# Tuning a nanobody against an NTF2 family protein

The target is a nuclear transport factor 2 family protein from Pseudomonadota.

Target sequence: MNDFAPGSTGDVLHRFNQAFLDHTPEVLPALIADRCRIERIQATAEGEWIEGGAACRALWQAQAADRGGQFRLEGTTVLGDVGLVFWTYAHGPGLSQHSRGLNVMRVQNGQVVEGRGYAKKA

Starting nanobody, numbered sequentially rather than by an antibody scheme: EVQLVESGGGLVQPGGSLTLSCAASGSISSNQLPAWYRQAPGKKRELVAGINDPGFATYADSVKGRFTISRDNAKNSVYLQMNSLRAEDTAVYYCAVEGPFPEGKRHWGQGTLVTVSS

Every structure and outcome here comes from computation, and none has been measured.

## 1. F101S and E103D

The F101S/E103D variant should bind the target far less tightly than the incumbent, our starting design. In the binder's CDR3 loop, Phe101 nestles among the target's Ile41, Gln63, Phe71, Trp87 and Tyr89, while binder Glu103 only grazes target Gln42. The variant has no reliable modelled pose. Putting a small, polar serine into that largely hydrophobic pocket is a plausible cause, though the two changes are not separated.

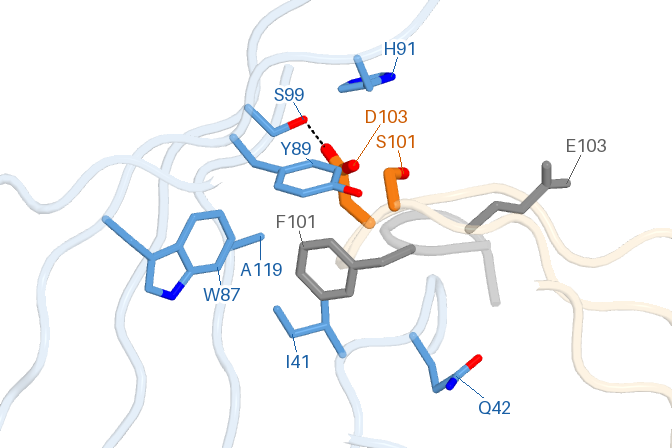
F101S and E103D, with old side chains in gray, new ones in orange, and target residues including Ile41, Trp87 and Tyr89 in blue. Here and below, any dashes link polar atoms that lie close in one sampled model; the discussion ignores those that don't recur across predictions.

## 2. N31R and P100L

Binding after N31R and P100L is predicted to be far stronger. In CDR1, Asn31 simply rests against target Asp66, whereas arginine adds a salt bridge to it and hydrogen bonds to the target's Tyr89 and Gly68 backbone. In CDR3, Pro100 hardly reaches Asp66, but leucine lies along target Ala62, Gln63 and Asp66.

Nearby, the backbones of binder Gly99 and Phe101 gain hydrogen bonds to the target, suggesting that removing proline lets the loop settle differently. Either change could drive the gain, and both carry forward.

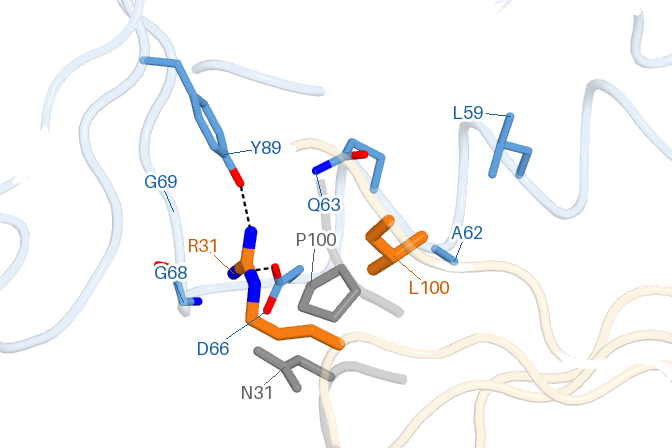
N31R and P100L beside target Ala62, Gln63, Asp66, Gly68 and Tyr89.

## 3. N52D and T58D

N52D with T58D versus the incumbent: a large predicted advantage to the incumbent. In CDR2, Asn52 sits against target Ala62, and Thr58 against target Arg57 and Ala58. Asp52 makes no lasting contact and Asp58 only skims the helix, while binder Phe56 loses its hold on target Gln61. This alanine-rich surface probably offers too little to repay stripping water from carboxylates.

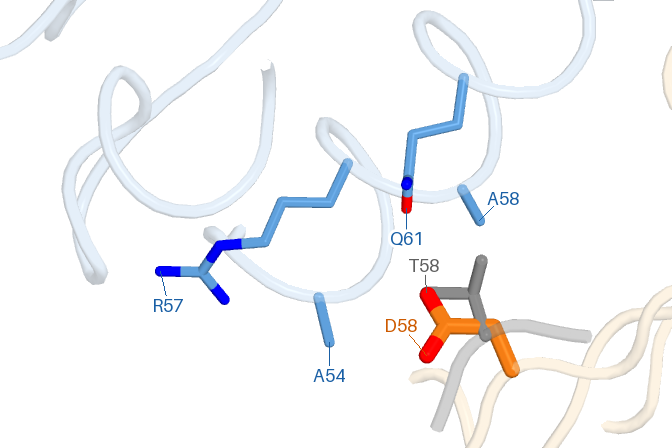
T58D beside target Ala54, Arg57, Ala58 and Gln61.

## 4. L100Y and R106I

Under L100Y and R106I, predicted affinity moves downward. Tyr100 keeps leucine's partners, reaches target Leu59 and hydrogen bonds to target Asp66. Ile106 leans on target Arg40 but cannot replace Arg106's salt bridge to target Glu48, and the bridge from binder Glu98 to Arg40 also disappears. The lost charge pairing may outweigh the added packing.

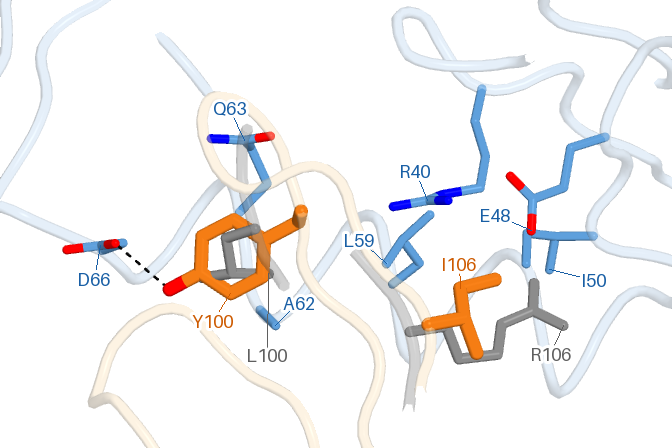
L100Y and R106I with target Arg40, Glu48, Leu59 and Asp66.

## 5. L100M and P102N

The L100M/P102N variant is expected to bind less tightly than the incumbent. Met100 extends leucine's contacts to target Leu59 and makes a backbone hydrogen bond to target Gln63. Asn102 trades proline's contact with target His91 for a hydrogen bond to target Gln42. Between them, binder Phe101 loses its backbone bonds to the target's Gln63 and Tyr89, so the more flexible pair may support the loop's shape less well.

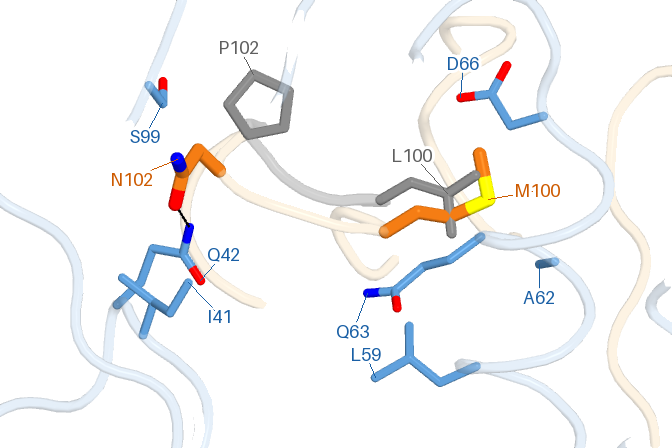
L100M and P102N with target Gln42, Leu59, Gln63 and Asp66.

## 6. R31S and F56L

Computed binding after R31S and F56L is about the same, so the incumbent stays. Ser31 gives up arginine's salt bridge and hydrogen bonds, merely brushing target Asp66, and Leu56 loses phenylalanine's contact with target Gln61. The contacts do not explain the tie, which cautions against treating Arg31's polar network as essential.

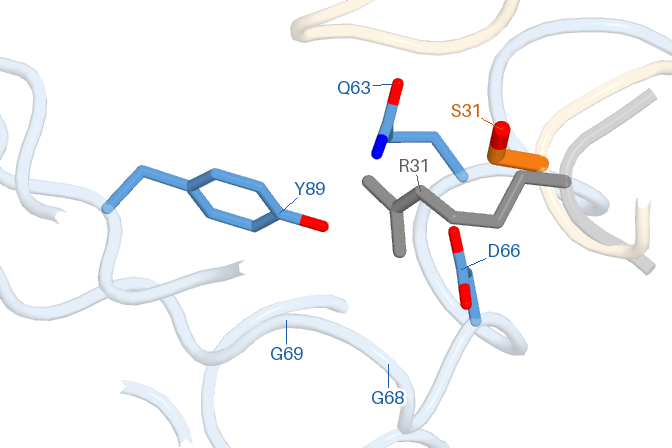
R31S near target Asp66, Gly68 and Tyr89.

## 7. L100Y and F101A

Set L100Y and F101A against the incumbent, and the predicted advantage goes to the incumbent by a wide margin. Tyr100 again reaches target Leu59, but Ala101 finds no stable partner where phenylalanine touches the target's Ile41, Trp87, Tyr89, Ser99 and Ala119. Binder Pro102 also leaves target His91. The likely problem is that the pocket loses its occupant and nothing takes over.

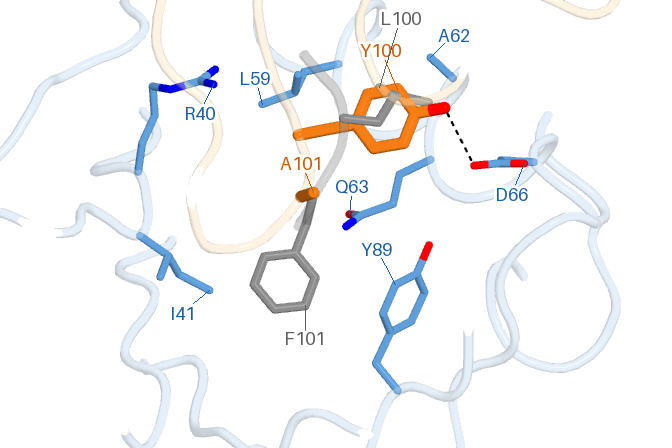
L100Y and F101A with target Ile41, Leu59, Gln63 and Tyr89.

## 8. N52A and E98I

Under N52A and E98I, modelled affinity moves upward, and both changes carry forward. Ala52 preserves asparagine's contact with target Ala62 using a smaller, nonpolar side chain. Binder Glu98 has a salt bridge to target Arg40 but also lies near the negative target Glu48. Isoleucine removes both interactions and only lightly touches the target's Arg40 and Leu59. Relief of repulsion could explain the gain, as could burying fewer polar atoms at either site.

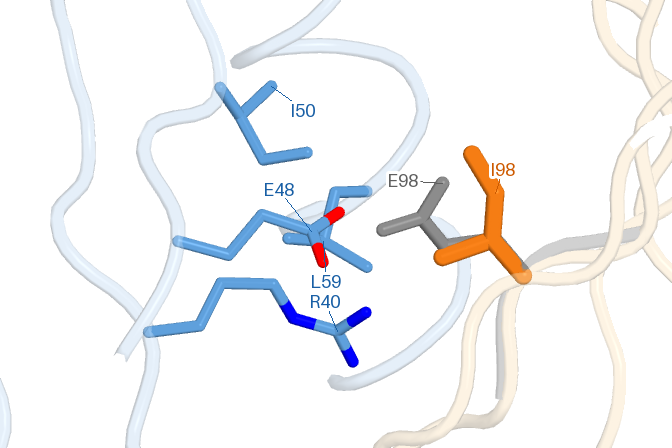
E98I among target Arg40, Glu48, Ile50 and Leu59.

## 9. R31L and T58W

The R31L/T58W variant should bind far less tightly than the new incumbent. It cannot be placed on the target with confidence, so its contacts are unknown. Leucine cannot reproduce Arg31's salt bridge to target Asp66, and tryptophan may be too bulky where Thr58 meets target Ala58. Since the earlier Ser31 variant ties, losing the bridge is unlikely to be the whole story.

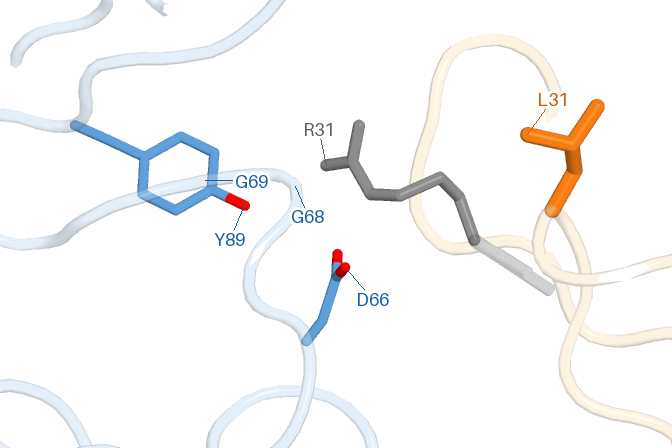
R31L laid onto the earlier design's pose, near target Asp66, Gly68 and Tyr89.

## 10. R31F and L100D

Binding after R31F and L100D is predicted to be much weaker, and no dependable pose emerges. In the incumbent, Arg31 and Leu100 both contact target Asp66. The changes remove a positive charge near that aspartate and introduce a negative one, which could cause repulsion while sacrificing leucine's nonpolar fit against target Ala62.

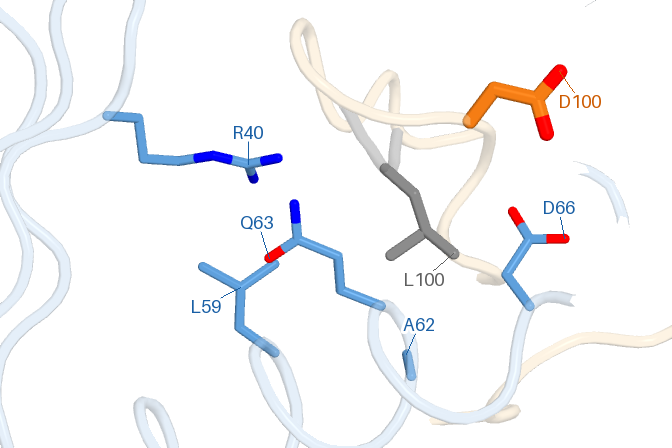
L100D with target Leu59, Ala62, Gln63 and Asp66.

## 11. R31W and G104P

R31W with G104P versus the incumbent: predicted binding heavily favors the incumbent. The variant's pose is too uncertain to read. Tryptophan puts a bulky neutral ring where Arg31 pairs with target Asp66. Binder Gly104 makes a backbone hydrogen bond to target Arg40, and proline, with its constrained backbone and missing amide hydrogen, may not suit that turn.

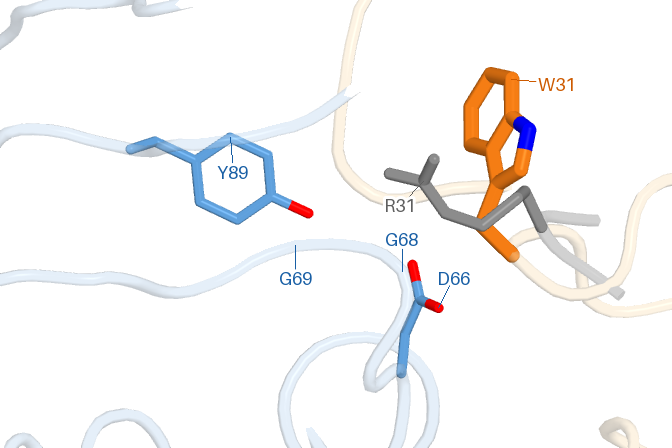
R31W laid onto the earlier design's pose, beside target Asp66, Gly68, Gly69 and Tyr89.

## 12. G99M and G104H

Under G99M and G104H, computed affinity falls. Met99 retains glycine's backbone hydrogen bond to target Arg40 without adding a contact. His104 loses Gly104's bond to the same arginine and instead rests against target Gln42 and Ala43. That exchange looks unfavorable, although a cost from methionine cannot be excluded.

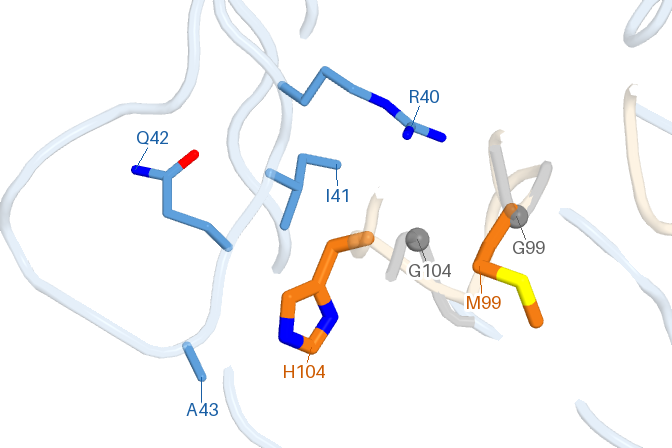
G99M and G104H with target Arg40, Ile41, Gln42 and Ala43.

## 13. L33N and F56Y

The L33N/F56Y variant is expected to bind much less tightly than the incumbent. Tyr56 keeps phenylalanine's contacts with target Pro25 and Gln61 and adds a hydrogen bond to the latter. In CDR1, however, Leu33 covers target Ala58 and Ala62, while asparagine scarcely reaches Ala62. Losing that hydrophobic cover probably costs more than the new bond returns.

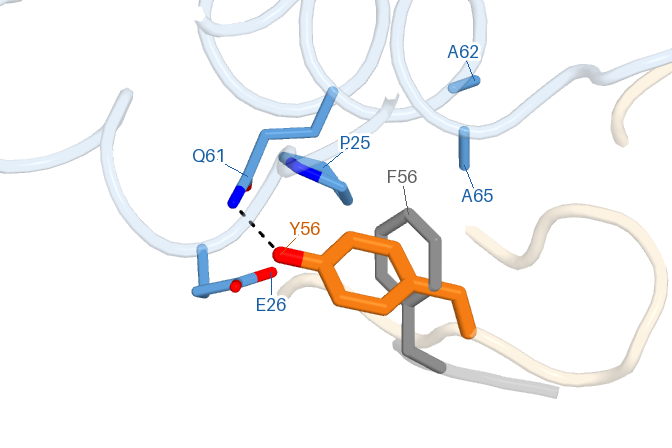
F56Y beside target Pro25, Gln61 and Ala65.

## 14. L33G and L100F

Modelled binding after L33G and L100F is far weaker. Phe100 meets the same target residues as leucine, but Gly33 has no side chain to cover target Ala58 and Ala62. Binder Phe101 also loses its backbone bond to target Tyr89. Together with the previous variant, this points to Leu33 as an important anchor, though neither tests it alone.

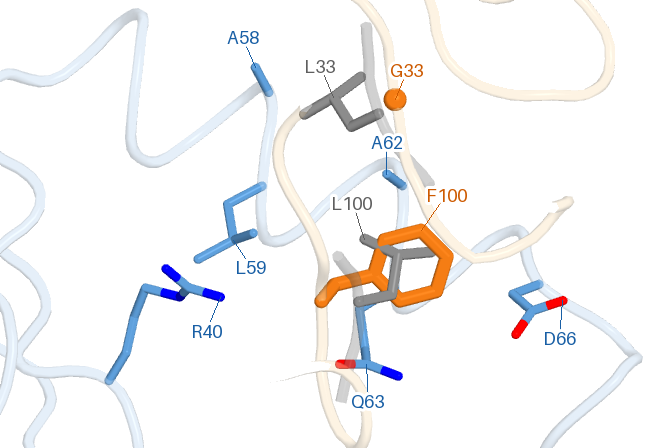
L33G and L100F with target Ala58, Ala62, Gln63 and Asp66.

## 15. R31M and F56P

Compare R31M and F56P with the incumbent, and the predicted advantage lies with the incumbent. Methionine is long but uncharged, and Arg31's bonds to target Asp66 and Tyr89 give way to a faint contact with Asp66. Pro56 still meets target Gln61 but loses the aromatic ring's reach to target Pro25. A new hydrogen bond from binder Thr58 to Gln61 apparently does not compensate.

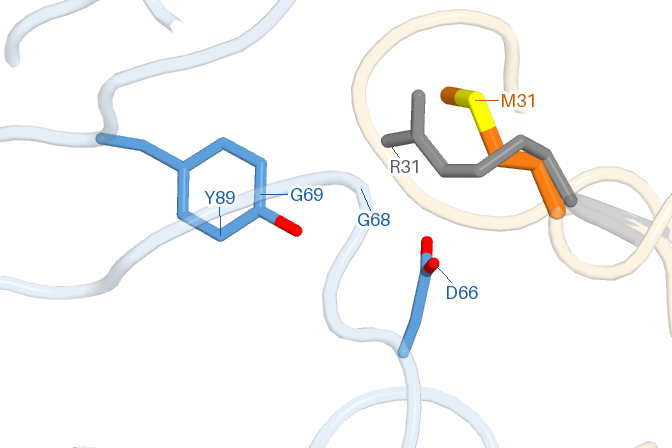
R31M near target Asp66, Gly68 and Tyr89.

## 16. F101A and E103D

Under F101A and E103D, predicted affinity rises, and both changes carry forward. With the phenyl ring gone, Ala101 still touches target Tyr89 and makes a backbone hydrogen bond to target Arg40. Binder Pro102 leaves target His91 for the pocket's Phe71 and Trp87. Asp103 contacts target Ile41, whereas Glu103 has no consistent partner, and binder Leu100 gains a backbone bond to target Gln63.

The loop appears to shift so that proline takes over the pocket, a replacement missing from variant 7. Variant 1 makes similar changes with the opposite result, perhaps because it uses polar serine or lacks Leu100 and the other intervening changes.

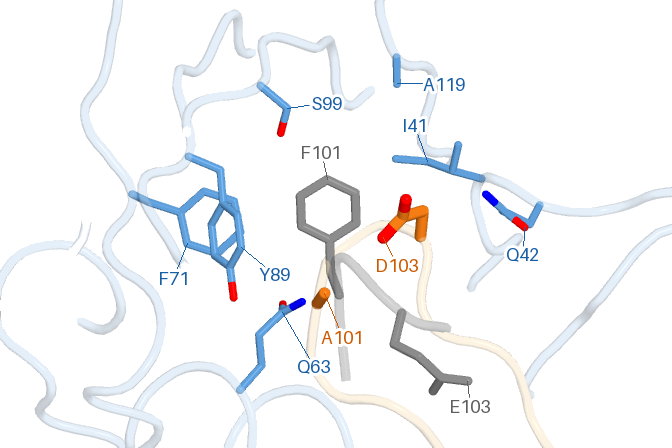
F101A and E103D with target Ile41, Gln63, Phe71 and Tyr89.

## 17. L33I and P102W

The L33I/P102W variant should bind far less tightly than the new incumbent, and it yields no trustworthy pose. Binder Pro102 now fits against target Phe71, Trp87 and Tyr89, where tryptophan may be too large or may alter the loop's bend. Isoleucine's different branching could also disturb Leu33's fit against target Ala58, Leu59 and Ala62.

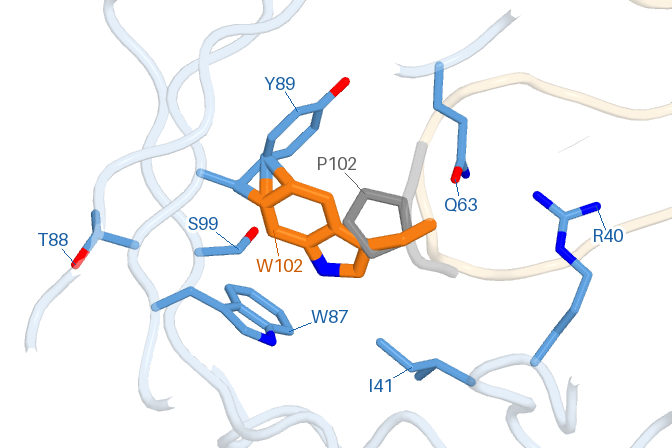
P102W with target Ile41, Gln63, Trp87 and Tyr89.

## 18. A101V and P102F

Binding after A101V and P102F is computed to be much weaker. Val101 touches target Gln63, Phe71 and Tyr89 but lacks alanine's backbone bond to target Arg40. Phe102 gives up proline's contacts with Phe71 and Trp87, lying instead against the target's Ile41, Tyr89, His91, Ser99 and Ala119. Binder Asp103 loses Ile41. The added bulk seems to push the loop out of its favored seat.

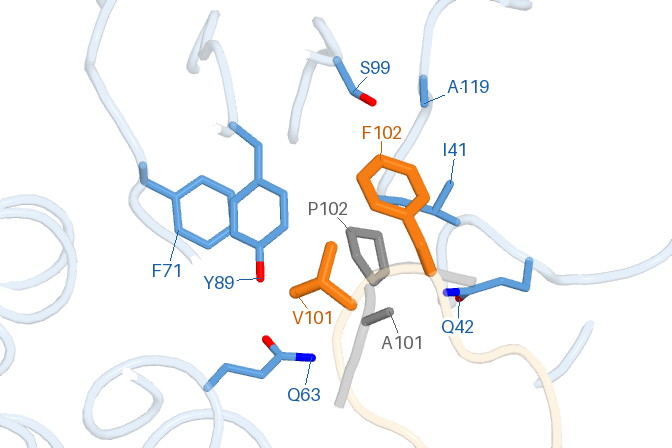
A101V and P102F, with the old binder laid onto the new pose, near target Ile41, Phe71 and Tyr89.

## 19. S30T and D103E

S30T with D103E versus the incumbent: roughly a tie in predicted binding, so neither change is kept. Neither serine nor threonine at binder position 30 engages the target steadily. Glu103 keeps aspartate's charge and its contact with target Ile41, and also reaches target Ala119. This tolerance hints that F101A matters more than E103D in variant 16.

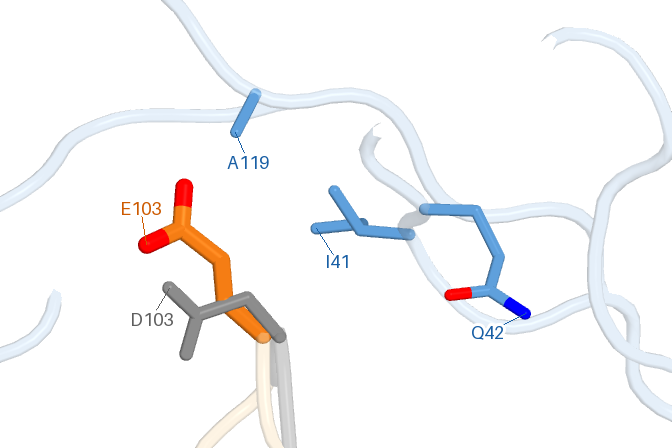
D103E beside target Ile41, Gln42 and Ala119.

## The resulting design

The best design is variant 16, which carries N31R, N52A, E98I, P100L, F101A and E103D. It is predicted to bind far more strongly than the starting nanobody, with a confidently modelled interface.

Final sequence: EVQLVESGGGLVQPGGSLTLSCAASGSISSRQLPAWYRQAPGKKRELVAGIADPGFATYADSVKGRFTISRDNAKNSVYLQMNSLRAEDTAVYYCAVIGLAPDGKRHWGQGTLVTVSS

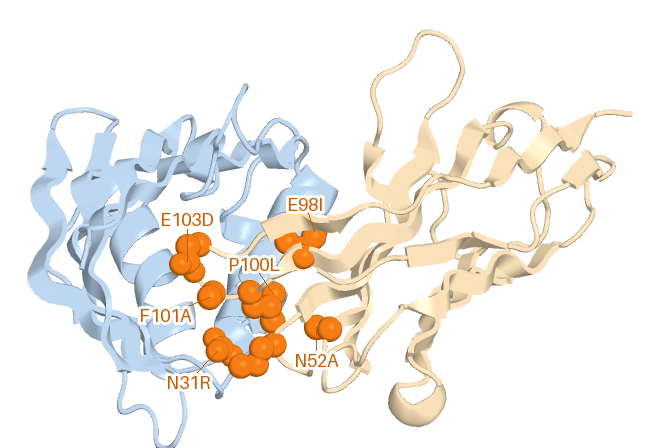
The whole final complex, with the target in pale blue, the binder in pale orange and side chains that differ from the start as orange spheres.

## What this target wants from a binder

The predictions favor nonpolar cover over the target helix bearing Ala54, Ala58 and Ala62. The binder's Leu33, Leu47, Ala52, Phe56, Thr58 and Leu100 line that helix. Every variant replacing Leu33 or Leu100 fares worse, as do those putting aspartates at 52 and 58 or tryptophan at 58. Because changes come in pairs, these individual preferences remain inferences.

The target's pocket of Phe71, Trp87 and Tyr89 appears to need a hydrophobic occupant. Binder Phe101 can serve, but the favored arrangement uses a small Ala101 beside a compact Pro102. Once that arrangement is in place, avoid large aromatics at 102. Position 103 accepts either acidic residue.

Around these patches, the predictions favor matched charges and backbone hydrogen bonds. Binder Arg31 pairs with target Asp66, and binder Arg106 with target Glu48, while a neutral residue at 98 avoids placing another acid beside Glu48. A variant with serine at 31 holds level, but all those with hydrophobic residues there lose ground. Finally, keep the CDR3 backbone able to bond to target Arg40 and Gln63: the favored loop retains glycines at 99 and 104, and extra side-chain contacts alone do not reliably improve predicted binding.